User: Which surface of the Rap1a immunity protein domain-containing protein from Thalassospira sp. does this 70-residue minibinder cover?

Target: MKRLLCTILLSLVVLPSANADTGNDLLSMCSDSRDEAQLYCVTYINGIVDGLSIVPNKTFCAPTGVDWRQVRDISIEYINGLPEFRHVLAAILVNSAMTEAFPCQN

Starting binder: DKDKDKKKEKEERKKRRALLLEKLFKRELDFIEELAEEDPGNSFGNSLAEQYAEQFEEIEERVKIIMKSQ

Predicted complex (target, then binder):
């Protein structure tokens, strides 16, 4: 199962795909006033956060009632605050933002 | 002075954010390298691991610069 999923993911990564899913790409879509761009922004961030919330080694713990607009704003502010790293994968930047905002209690 | 305190707080926050990003990227790189080791004939996995390792070296260097900033 894991090896089959990893093979599929690795095949997708090798396909020619320029600059998809960086912090710059995310900021560009989140700052664009078109409805399509705003839908991309929200859907992409929500997908990242939902996926990372269910992994066994998650690094953030959002309380009940946190909504997608709040998650979007937290993510965008974090990425804006690190211009030197905007070329990094957006998923890592979003995870970092959420981990800072809602660290898991230990 | 409020202006100096705000500047120090912003600079300190940026340093914490950079360190956190480095840590989380390293975790992802370690995961990808572990998957690549499980199937050494997987040219996609080796290429992905190489790309992430290259980006991580650049991230390390940028974090060093930020941690030294005043």
């Amino acid at each position: 199962m894991k090896r089959l999923l990893c093979t599929i993911l690795l095949s997708l990564v090798v396909l020619p795909s320029a600059n998809a899913d960086t912090g710059n790409d995310l900021l560009s879509m989140c700052s664009d006033s078109r409805d399509e761009a705003q839908l991309y922004c929200v859907t992409y961030i929500n997908g990242i956060v939902d996926g990372l919330s269910i992994v066994p080694n998650k690094t953030f713990c959002a309380p009940t009632g946190v909504d997608w607009r709040q998650v979007r704003d937290i993510s965008i502010e974090y990425i804006n605050g690190l211009p030197e790293f905007r070329h990094v994968l957006a998923a890592i930047l979003v995870n970092s933002a959420m981990t800072e905002a809602f660290p898991c209690q230990n | 002075d409020k202006d100096k305190d705000k500047k120090k707080e912003k600079e300190e926050r940026k340093k914490r954010r950079a360190l956190l990003l480095e840590k989380l990227f390293k975790r992802e790189l370690d995961f990808i390298e572990e998957l690549a080791e499980e199937d050494p004939g997987n040219s996609f996995g080796n290429s992905l691991a190489e790309q992430y390792a290259e980006q991580f070296e650049e991230i390390e260097e940028r974090v060093k610069i930020i941690m030294k900033s005043q």

Reply: Two binder helices cover a hydrophobic patch formed by the target's F85, V88, L89, I92 and L93, bordered by its acidic E77, E84 and E100. No binder here has been made or assayed; structures and outcomes alike are computed.

User: What does R27K, written R27->K, do in the candidate R27->K + V63->A?

Reply: Predicted binding is weaker than for the starting design. On the first helix, lysine keeps arginine's hydrogen bond to the backbone of target N57. On the second, alanine hardly reaches target F85, where valine rests, and binder F25 also loses target V88. Reduced packing is a plausible cause, though the edits are not separated.

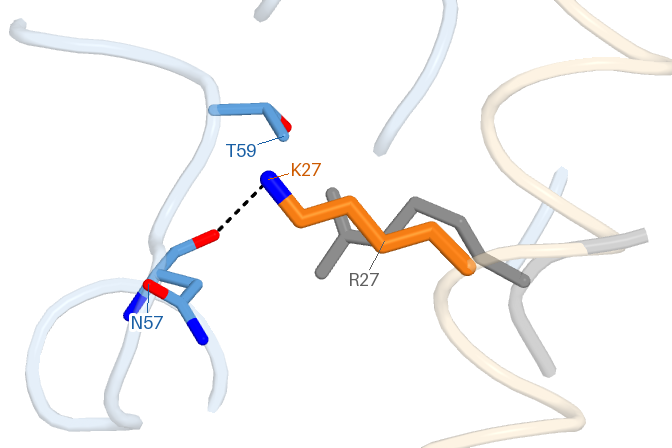
R27->K beside target N57 and T59, with the old side chain gray, the new one orange and target residues blue. Only one of the repeated predictions is pictured each time, with dashes for its possible hydrogen bonds; the discussion ignores those that don't recur across predictions.

User: And R27->E alone?

Reply: Predicted affinity is about the same, so the starting design stays. Glutamate gives up the hydrogen bond to target N57 and only grazes T59, suggesting that this bond contributes little.

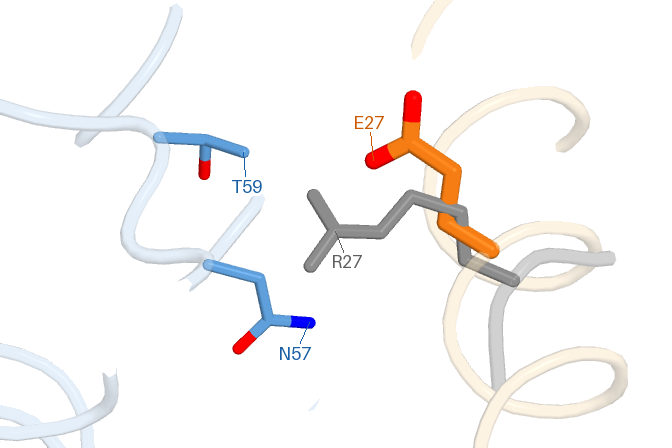
R27->E near target N57 and T59.

User: What happens with R17->L?

Reply: This candidate is expected to be a much weaker binder and is dropped. The first-helix arginine forms salt bridges with target E77 and E100, lies against Y78 and L82, and makes a backbone hydrogen bond to Y78. Leucine is shorter and uncharged, but the candidate cannot be placed reliably, so its contacts are unknown.

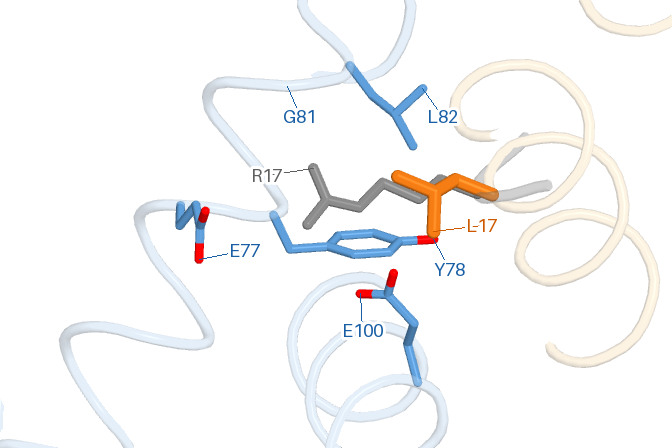
R17->L with target E77, Y78, L82 and E100.

User: How does L24->I fare?

Reply: Predicted binding is stronger, making this the best design so far. Both first-helix side chains contact target T59, N95, S96 and T99, and binder R27 now also leans on T59. Isoleucine branches nearer the backbone, which may fit this site more closely.

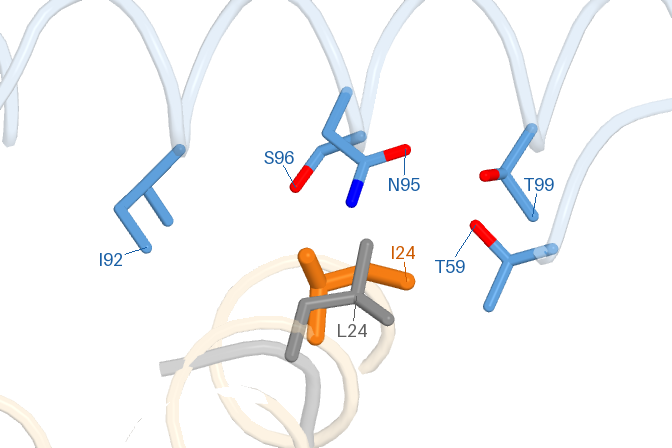
L24->I among target T59, N95, S96 and T99.

User: What about I59->V on top of that?

Reply: Predicted affinity is higher, and the edit is kept. The smaller second-helix residue retains target F85 but loses V88. Binder Q55 gains hydrogen bonds to the target backbone at H87 and L89, and binder R62 gains one at E84. Removing a methyl group may let these neighbours settle against the loop.

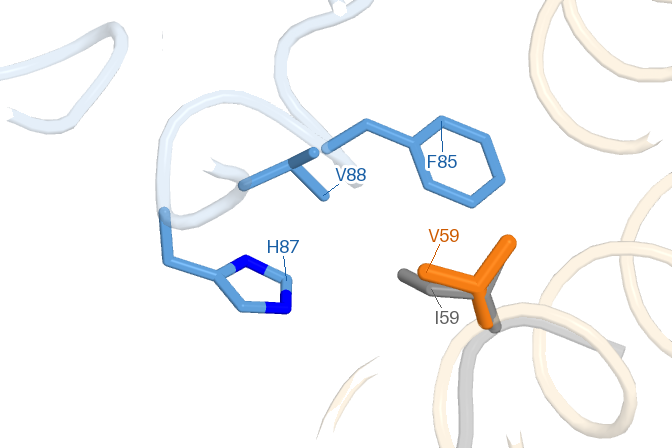
I59->V beside target F85, H87 and V88.

User: And I66->V, near the end of that helix?

Reply: It is expected to be a stronger binder and carries forward. Valine touches target E84 and F85 just as isoleucine does. Elsewhere, binder E28, F31 and E58 gain contacts with target N57, P56 and H87 respectively, while binder V59 leaves F85 and R62 loses its new bond. The benefit may come from a shift in seating.

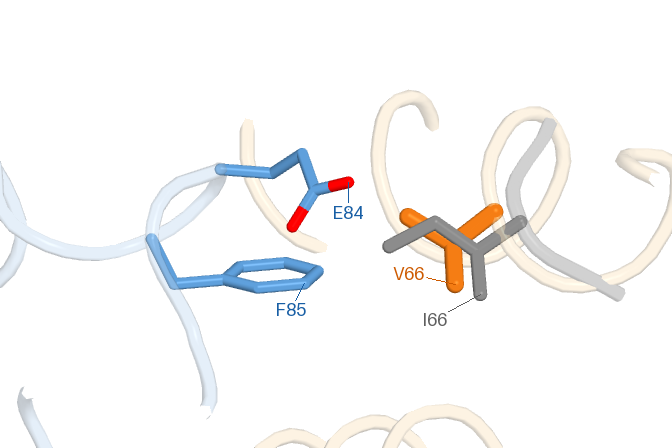
I66->V next to target E84 and F85.

User: What comes of I24->L + F31->M + Y52->K?

Reply: Predicted binding is much weaker, so none is kept. Leucine contacts the same residues as isoleucine, but methionine loses phenylalanine's hold on target P56 and N57. Tyrosine covers target L89 and I92, whereas lysine only brushes L89. Binder E28 also loses target N57, I92 and N95. Removing two aromatic rings probably hurts, though no single edit can be blamed.

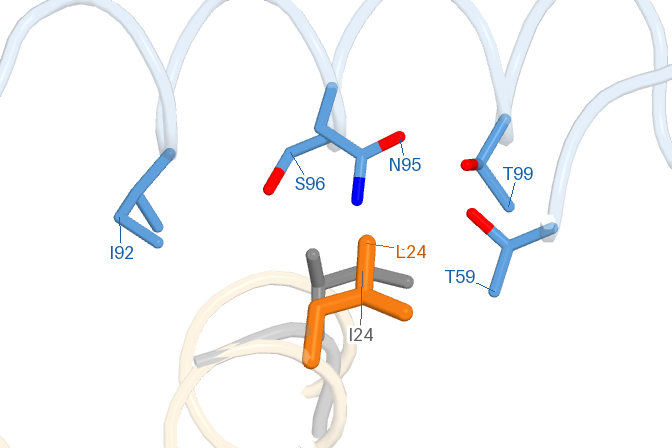
I24->L among target T59, N95, S96 and T99.

User: How about R17->M?

Reply: Predicted affinity is lower, and arginine stays. Methionine keeps the backbone bond to target Y78 and lies against Y78, G81 and L82, but no longer engages E77 or E100. That loss may explain the result, alongside lost contacts at binder K14, E28 and F31.

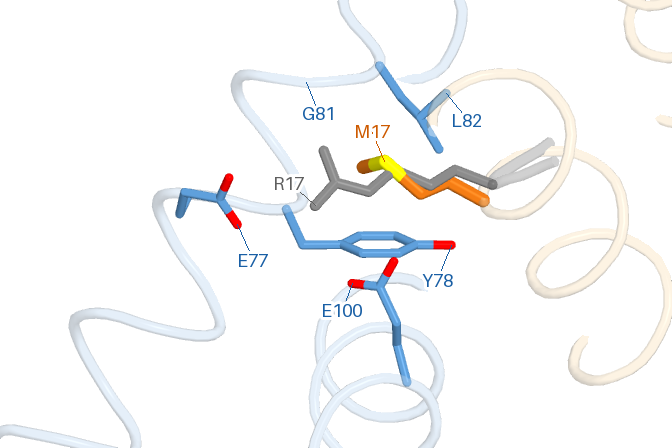
R17->M with target E77, Y78, G81, L82 and E100.

User: What does F25->A + F31->Y do?

Reply: The pair makes predicted binding stronger, and both first-helix edits are kept. Alanine gives up most of phenylalanine's contact with target V88 and I92, while tyrosine keeps a ring against target P56 and N57. Binder Q55 shifts onto L89 and I92, and binder V59 reaches V88. The second helix may be using the vacated room, but neither edit is isolated.

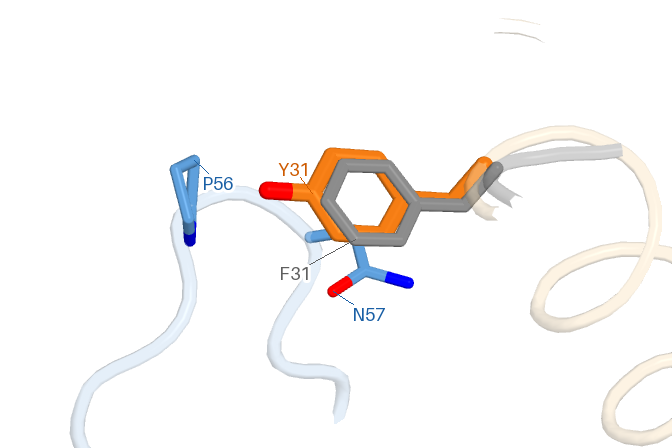
F31->Y beside target P56 and N57.

User: And V63->T?

Reply: Predicted affinity is essentially unchanged, so valine remains. The more polar threonine scarcely meets target F85, which valine lies against, and binder Y31 loses target P56. The contacts do not explain why these losses are tolerated.

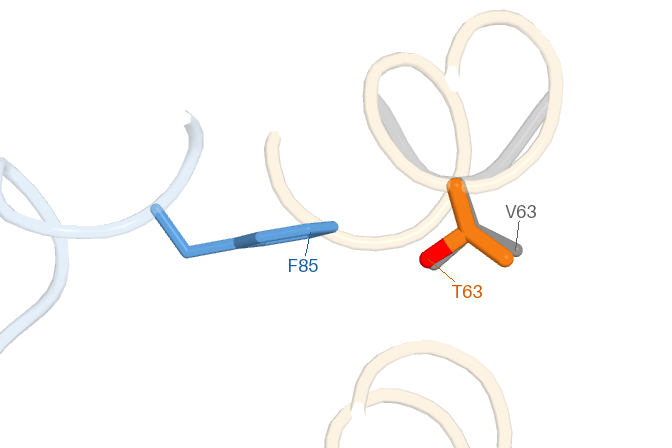
V63->T next to target F85.

User: What about E28->M + Q51->T + V59->I?

Reply: This candidate is expected to be a stronger binder and becomes the best design so far. Methionine trades glutamate's hydrogen bond to target N95 for packing against A91, I92 and N95. Threonine largely withdraws from target L89, while isoleucine keeps target V88 and adds I92. Fuller hydrophobic coverage of I92 could be the reason, but the credit belongs to the combination.

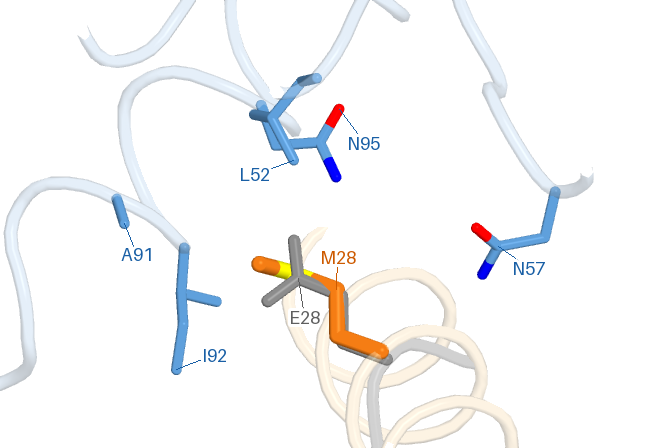
E28->M near target A91, I92 and N95.

User: How does R17->W compare?

Reply: Predicted binding is about level, and the edit is not adopted. Tryptophan forms no salt bridges, yet spans target E77, Y78, G81, L82 and E100 and keeps the backbone bond to Y78. Its broad ring may compensate for the missing charge in a way leucine and methionine cannot.

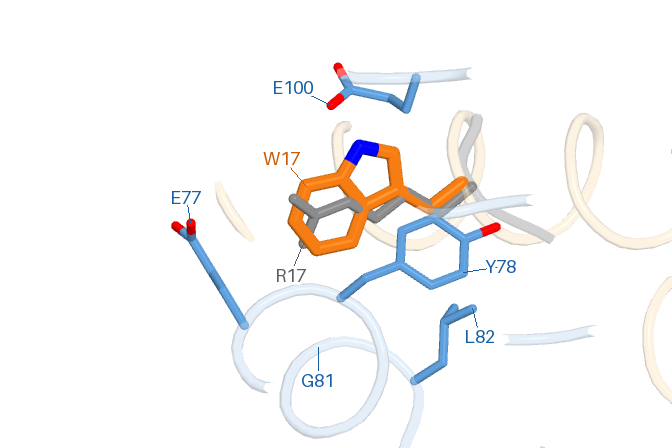
R17->W with target E77, Y78, G81, L82 and E100.

User: What follows from Y52->R + V63->I?

Reply: Predicted affinity is far lower, and both are discarded. Arginine keeps tyrosine's contact with target L89 but loses I92, while isoleucine, like valine, meets target F85. Binder Q55 loses target V88, I92 and its bond to the L89 backbone. A charge may suit this hydrophobic spot poorly, although binder Y52 is never changed alone.

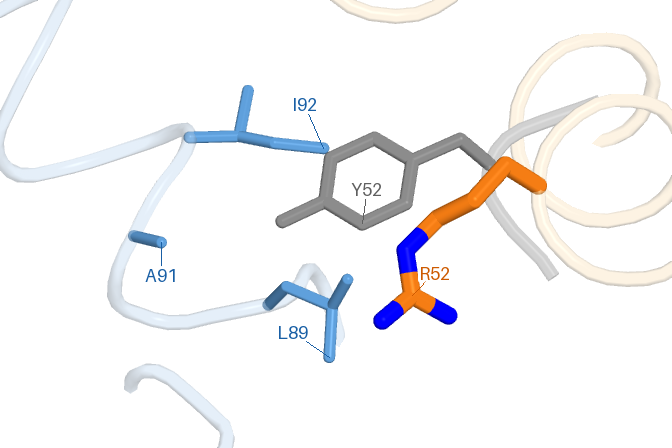
Y52->R beside target L89, A91 and I92.

User: And I24->H?

Reply: A weaker binder is expected, so isoleucine stays. Of target T59, N95, S96 and T99, histidine retains only T99. Its flat, polar ring probably fits less well than a branched aliphatic side chain.

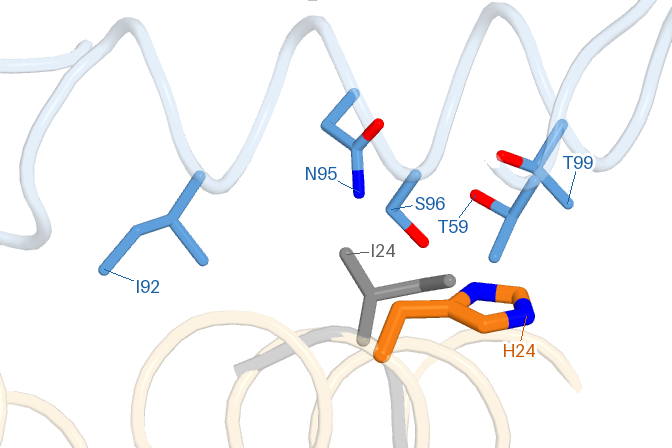
I24->H among target T59, N95, S96 and T99.

User: What does I59->P do?

Reply: Predicted binding is much weaker, and the edit is rejected. Isoleucine's packing against target V88 and I92 disappears, and proline finds no lasting contact. Lacking a backbone amide hydrogen, it may distort the second helix, which would fit the new contacts of binder V66 and M67 with target H87 and F85.

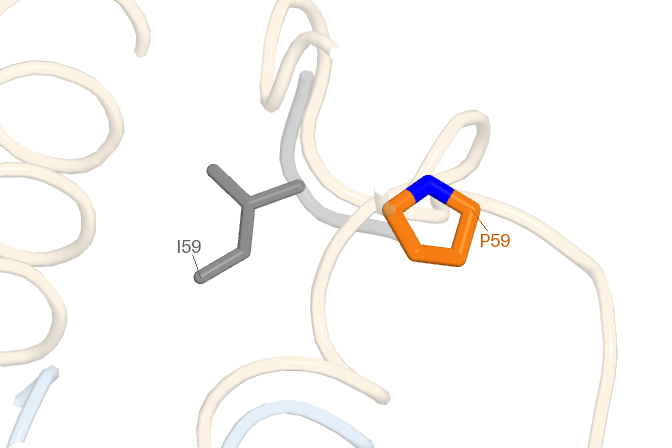
I59->P, with the old binder laid onto the new pose.

User: And I59->V in the present background?

Reply: Predicted affinity hardly moves, so isoleucine remains. Valine keeps target V88 but loses I92. The same edit helps earlier, when binder F25 is still present, so the preferred size seems to depend on the surrounding residues.

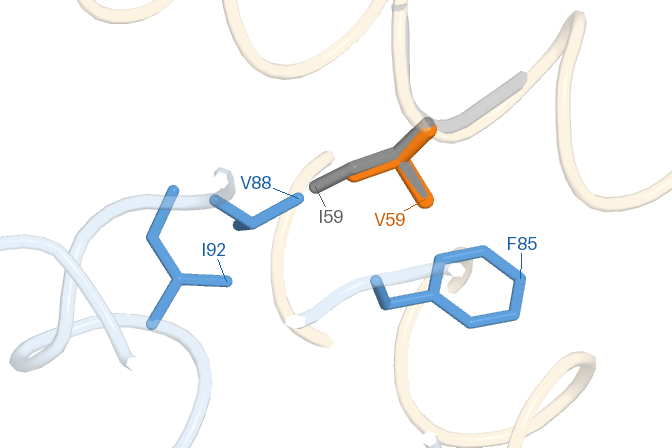
I59->V beside target F85, V88 and I92.

User: Which design is best overall?

Reply: It carries L24->I + F25->A + E28->M + F31->Y + Q51->T + I66->V, with position 59 back at isoleucine. Its predicted binding is much stronger than the starting design's, and its interface is modelled with confidence.

Final binder: DKDKDKKKEKEERKKRRALLLEKIAKRMLDYIEELAEEDPGNSFGNSLAETYAEQFEEIEERVKIVMKSQ

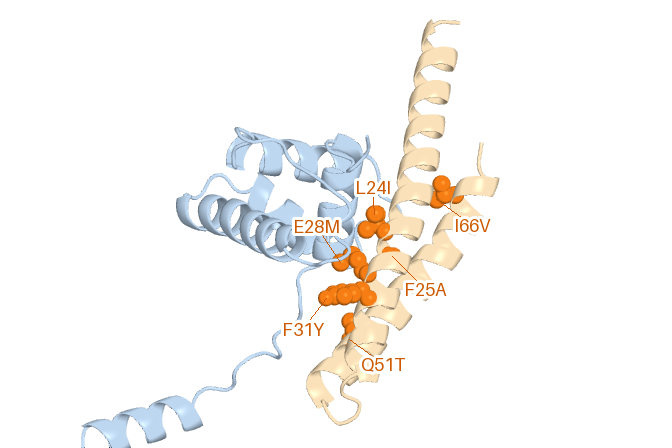
The final complex, with the target pale blue, the binder pale orange and side chains that differ from the start as orange spheres.

User: What does this target want from a binder?

Reply: The predictions favor hydrophobic coverage from both helices. On the binder's first helix, that means isoleucine at 24 against target T59, N95, S96 and T99, with binder L21 and M28 around target I92. Position 17 calls for a large side chain reaching target E77 and E100, either arginine or tryptophan. An aromatic ring at 31 appears to suit target P56 and N57.

On the second helix, they favor tyrosine at 52 over target L89 and I92, isoleucine or valine at 59 by target V88, and valine at 66 by target E84 and F85. The preferences at 28, 31 and 52, like alanine at 25, rest on combined edits. Position 27 tolerates charge reversal, and 63 accepts threonine.

The predictions argue against leucine or methionine at 17, histidine at 24 and proline at 59, and less certainly against a positive charge at 52 or alanine at 63.